Nanobody design against a putative lumazine-binding protein

The target was a putative lumazine-binding protein from Rhizobium, or possibly one domain of it: MTRLFGVKNEVCTLWHERIDIWQFRHWQRLLQPCEFARPTTMGNTMRRDTELLDAIQIYFDALYACDLALFDQVFHPACSLFDADEGRITVDPIANYRQVIAKRVSPASRAQDREDEIILIDWLSPKAATVKVRPRIHANIFIDHLCFARGAEGWRIVAKVWHLESVKS

The starting nanobody, numbered sequentially rather than by an antibody scheme, was: EVQLVESGGGLVQAGGSLRLSCVASGITENPKMMAWYRQPPGNERDWVATIKGERKFYADSVKGRFTVSRDNAKNTLYLQMNSLEPEDTATYYCWDFKDEIWGQGTLVTVSS

All structures and outcomes below were computed, so they are plausible predictions that no experiment has checked.

The first variant changed the nanobody's threonine 50 to serine and phenylalanine 97 to asparagine, and was predicted to bind more weakly. Framework residue Thr50 had rested against target Val167, and Phe97 in CDR3 against target Phe142. The variant could not be placed reliably, so lost hydrophobic contact was only a possible cause, and neither swap could be singled out. The starting sequence remained the working design.

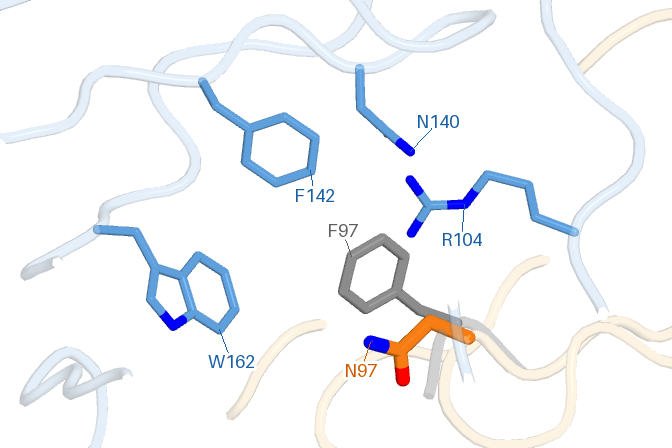
Phenylalanine 97 (old side chain, gray) to asparagine (new, orange), with target Arg104, Asn140, Phe142 and Trp162 in blue. Here and below, any dashes link polar atoms that lie close in one sampled model; the text goes by what most predictions agree on, which may be fewer bonds.

Swapping lysine 32 to tyrosine in CDR1 and aspartate 99 to histidine in CDR3 gave a predicted gain. Lys32 had met only target Thr90, whereas the tyrosine also reached Glu86 and Trp162. Binder position 99 just grazed target Lys103 before and after. The broad aromatic ring seemed a plausible contributor, but the swaps were not tested separately. Both entered the working design.

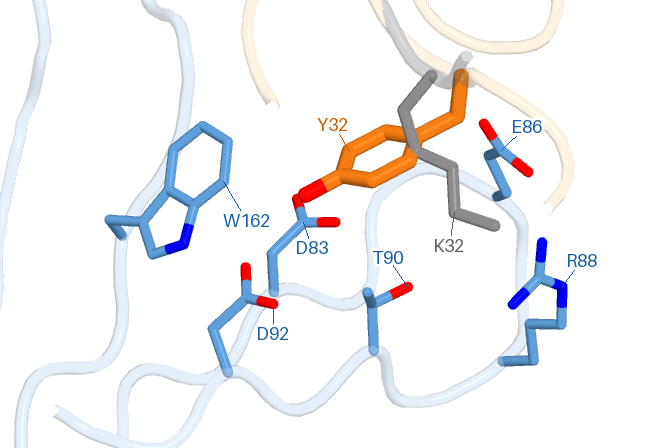
Lysine 32 to tyrosine, near target Glu86, Thr90 and Trp162.

Changing phenylalanine 57 to tyrosine in CDR2 was predicted to diminish binding greatly, and the swap was dropped. Phe57 had lain against target Leu164 and Val167. No dependable pose emerged, though an added hydroxyl may have been poorly accommodated on this nonpolar patch.

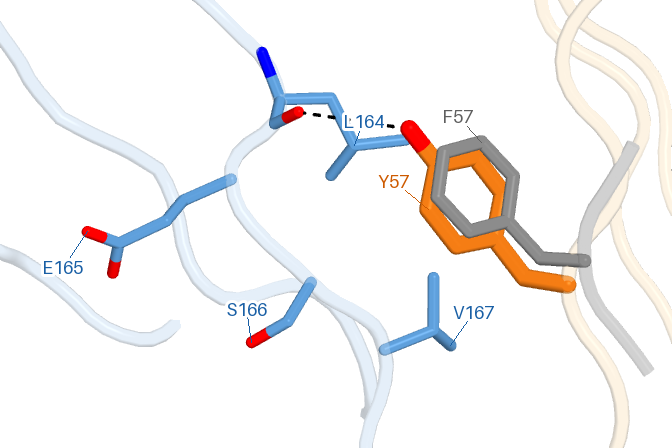
Phenylalanine 57 to tyrosine, beside target Leu164 and Val167.

In CDR3, glutamate 100 to methionine brought a large predicted loss. Glu100 had contacted target Lys103 and formed a salt bridge with Arg104. The variant's placement was uncertain, but a neutral side chain could not have kept that charge pairing. Glu100 stayed.

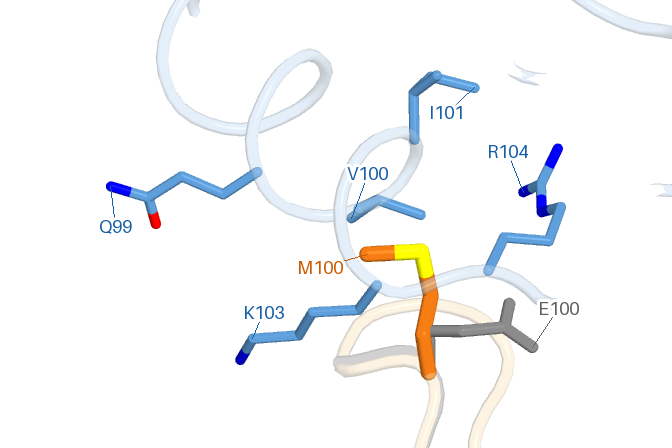
Glutamate 100 to methionine, overlaid on the earlier pose near target Lys103 and Arg104.

A variant changing lysine 98 to histidine, also in CDR3, was predicted to bind more weakly and was set aside. The salt bridge to target Asp92 became a simple contact, as expected for a shorter, mostly uncharged side chain. Elsewhere, binder Met33 picked up target Asn140 and binder Glu100 traded target Lys103 for Val100, apparently without making up the difference.

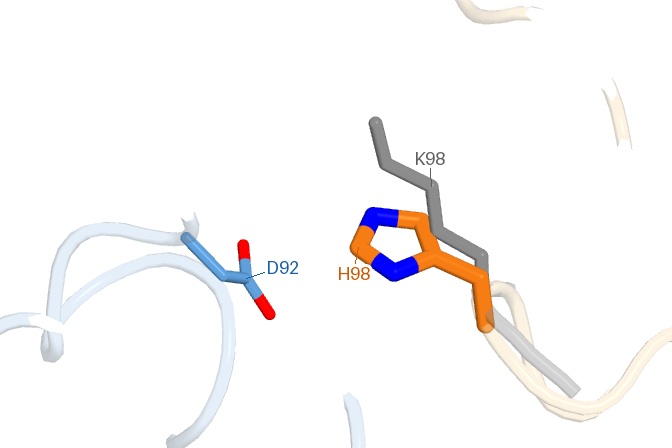
Lysine 98 to histidine, with target Asp92.

Arginine 55 to lysine in CDR2, together with glutamate 100 to tyrosine, was predicted to diminish binding sharply. Arg55 had made a salt bridge with target Asp85 and a hydrogen bond to the Leu164 backbone, while binder Glu100 had paired with target Arg104. Lysine offered less scope for hydrogen bonding and tyrosine lacked the negative charge, but with no trustworthy pose, either or both could have been responsible. Neither was kept.

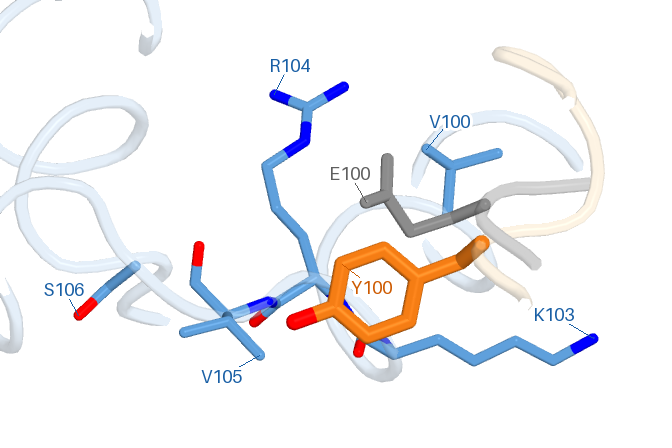
Glutamate 100 to tyrosine, overlaid on the earlier pose near target Val100, Lys103 and Arg104.

With tyrosine 32 changed to valine and methionine 33 to histidine, both in CDR1, the nanobody was predicted to bind far more weakly. Val32 kept target Glu86 but lost Thr90 and Trp162. Binder Met33 had leaned on target Leu164, whereas the histidine only brushed Leu164 and Asn140. Thinner packing across the pair probably outweighed a new salt bridge from binder Lys52 to target Glu86. Both swaps were discarded.

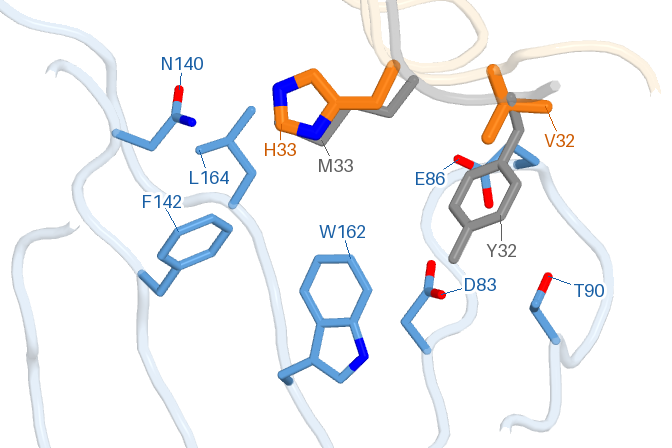
Tyrosine 32 to valine and methionine 33 to histidine, among target Glu86, Thr90, Asn140, Trp162 and Leu164.

Phenylalanine 57 to isoleucine produced a large predicted loss and was not adopted. The model could not settle how this variant sat. Since isoleucine is also hydrophobic, target Leu164 and Val167 may have needed the reach and flat face of a ring.

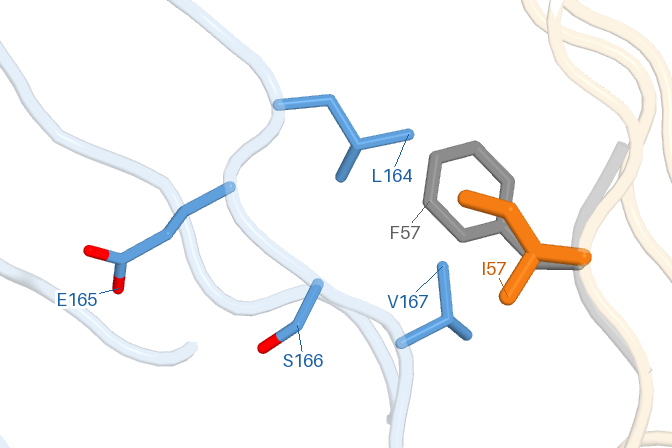
Phenylalanine 57 to isoleucine, overlaid on the earlier pose beside target Leu164 and Val167.

Swapping phenylalanine 57 to aspartate was predicted to diminish binding severely, and no reliable pose was found. A small, charged group was presumably a poor substitute for the ring against nonpolar target Leu164 and Val167. The working design was unchanged.

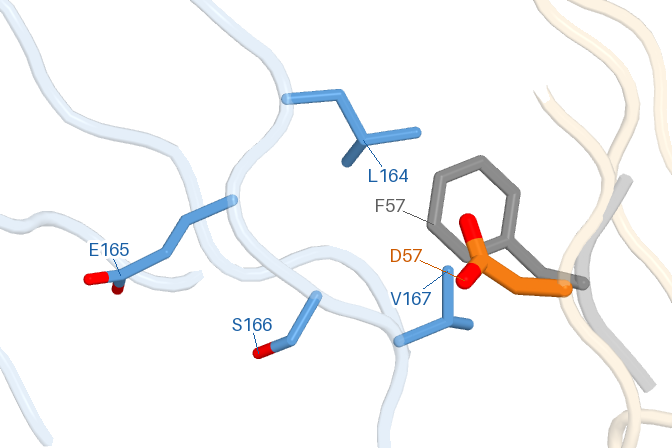
Phenylalanine 57 to aspartate, with target Leu164 through Val167.

Phenylalanine 97 to leucine was predicted to boost binding and was carried forward. In the working design, Phe97 had touched target Phe142 and Trp162. Leucine kept only Trp162, while binder Glu100 gained contact with target Val100. The smaller side chain may have let CDR3 settle better, although the contacts did not clearly explain the gain.

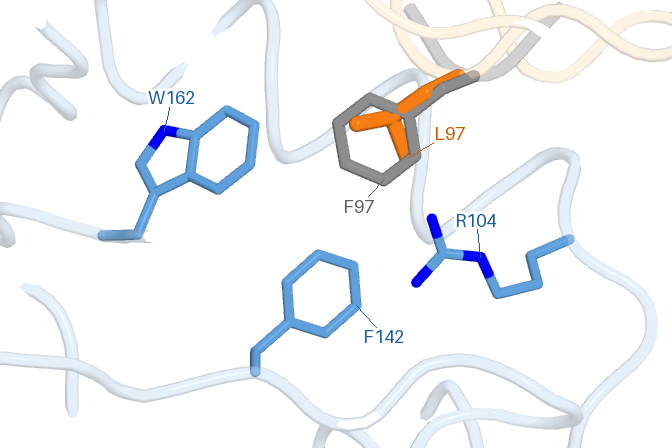
Phenylalanine 97 to leucine, near target Phe142 and Trp162.

In CDR2, glycine 53 to serine left predicted binding about the same. The glycine backbone had hydrogen-bonded to target Glu86. Serine instead bonded to the backbone of target Asp85 and nestled against both residues. This looked like an even trade, and Gly53 was retained.

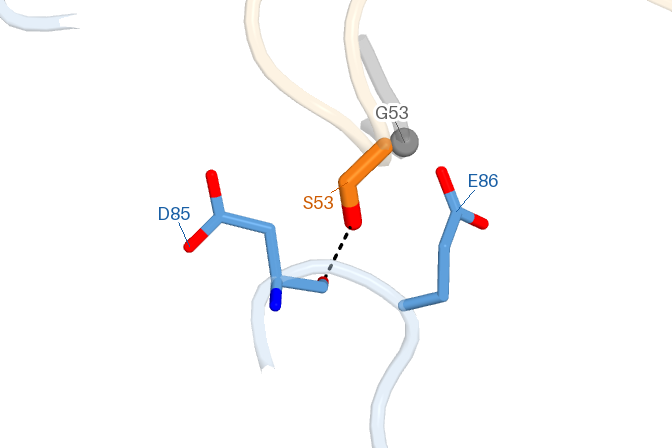
Glycine 53 to serine, beside target Asp85 and Glu86.

Changing methionine 33 to phenylalanine led to a predicted loss. The ring kept methionine's contacts with target Phe142 and Leu164 and added Trp162, and binder Tyr32 gained a hydrogen bond to target Asp83. In CDR3, however, Leu97 lost target Trp162, His99 lost a backbone hydrogen bond to target Lys103, and Glu100 lost target Val100. The bulkier residue may have crowded that loop away, and Met33 stayed.

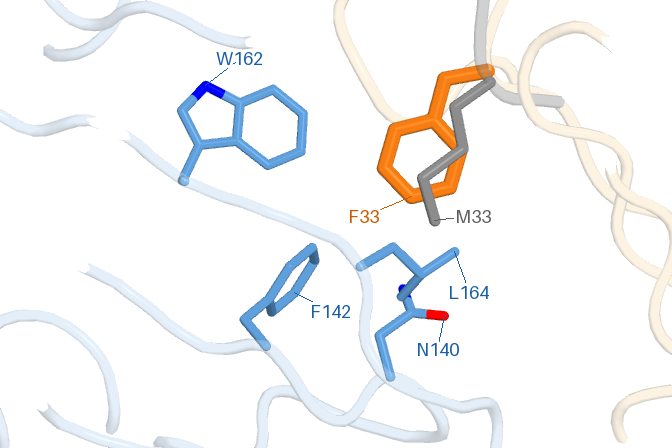
Methionine 33 to phenylalanine, with target Phe142, Trp162 and Leu164.

The variant swapping arginine 55 to tryptophan was predicted to bind much more weakly and was dropped. Tryptophan lay against target Asp85 and His163, but gave up the salt bridge to Asp85 and the hydrogen bonds to His163 and the Leu164 backbone. Binder Gly53 also lost its bond to target Glu86, and binder Trp47 its contact with target Ala139. Added packing by binder Lys52 and Phe57 seemingly could not replace this polar network.

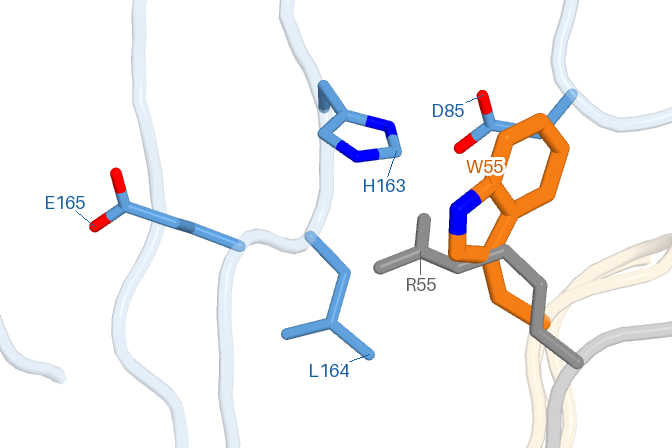
Arginine 55 to tryptophan, near target Asp85, His163 and Leu164.

Tyrosine 32 to phenylalanine made little difference to predicted binding, so Tyr32 was kept. The tyrosine had pressed against target Glu86 and Trp162, while phenylalanine only skimmed Glu86 and binder Lys52 gained packing with target Asp85. The hydroxyl appeared dispensable, though the contacts left unclear why the looser fit cost nothing.

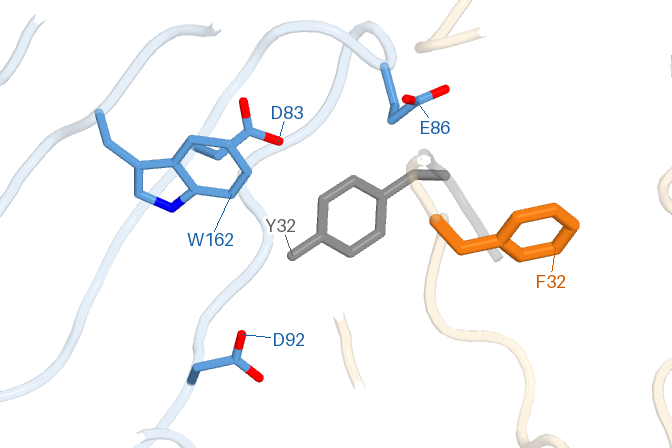
Tyrosine 32 to phenylalanine, with target Asp83, Glu86, Asp92 and Trp162.

Leucine 97 to isoleucine gave a large predicted loss and was rejected. Leucine had sat against target Trp162, but its isomer merely grazed target Val100, and binder His99 lost its backbone hydrogen bond to target Lys103. Branching closer to the backbone may have shifted the loop, suggesting that shape mattered here even at equal size.

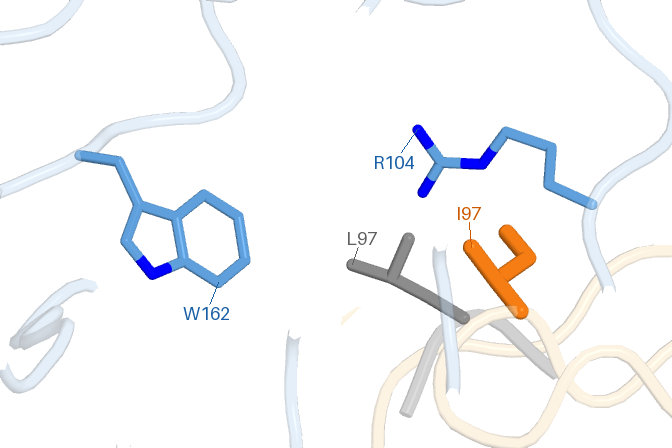
Leucine 97 to isoleucine, near target Arg104 and Trp162.

With phenylalanine 57 swapped to tryptophan, the nanobody was predicted to bind more tightly and became the working design. Trp57 met the same target residues, Leu164 and Val167, and binder Lys52 gained packing against target Asp85. The larger ring probably covered the patch more fully, without the projecting hydroxyl of tyrosine.

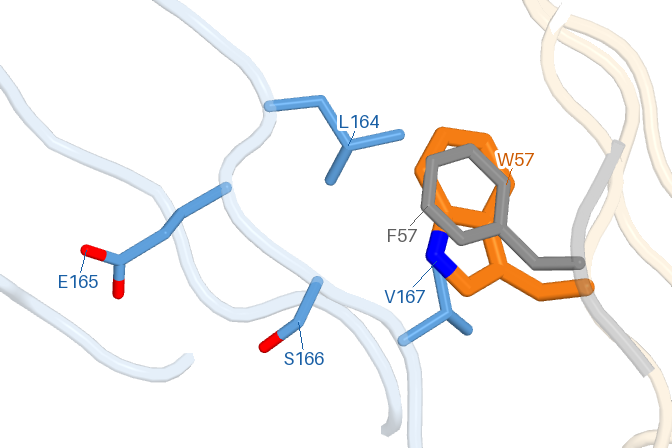
Phenylalanine 57 to tryptophan, beside target Leu164 and Val167.

That design, carrying Tyr32, Trp57, Leu97 and His99, was the best overall and was predicted to bind far more tightly than the start, with a confidently modelled interface. Its sequence was: EVQLVESGGGLVQAGGSLRLSCVASGITENPYMMAWYRQPPGNERDWVATIKGERKWYADSVKGRFTVSRDNAKNTLYLQMNSLEPEDTATYYCWDLKHEIWGQGTLVTVSS

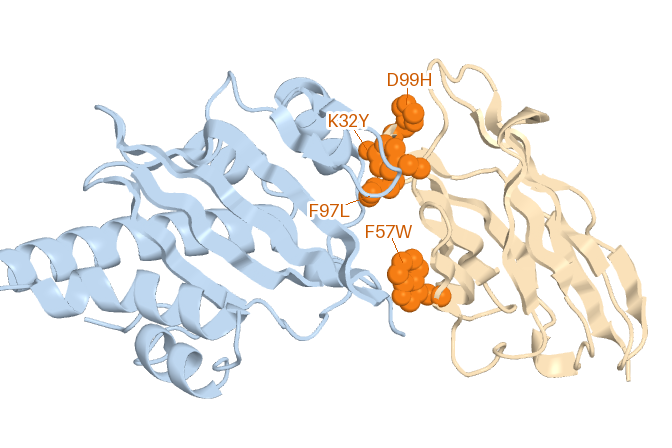
The final complex, with the target pale blue, the binder pale orange and side chains that differ from the start as orange spheres.

Overall, the predictions favored well-fitted hydrophobic packing supported by complementary charges. On the binder, that meant a large, mostly nonpolar ring at 57 for target Leu164 and Val167, leucine at 97 for target Trp162, an aromatic residue at 32 and flexible methionine at 33. They also favored keeping binder Arg55, Lys98 and Glu100 opposite target Asp85, Asp92 and Arg104, respectively. Binder Trp47 packed around target Val167 and binder Lys52 paired with target Asp83 and Asp85, though neither was varied. Binder position 53 accepted glycine or serine, and His99 was never tested alone. The predictions argued against trading salt bridges for neutral bulk, against tyrosine, isoleucine or aspartate at 57, and against phenylalanine at 33 or isoleucine at 97.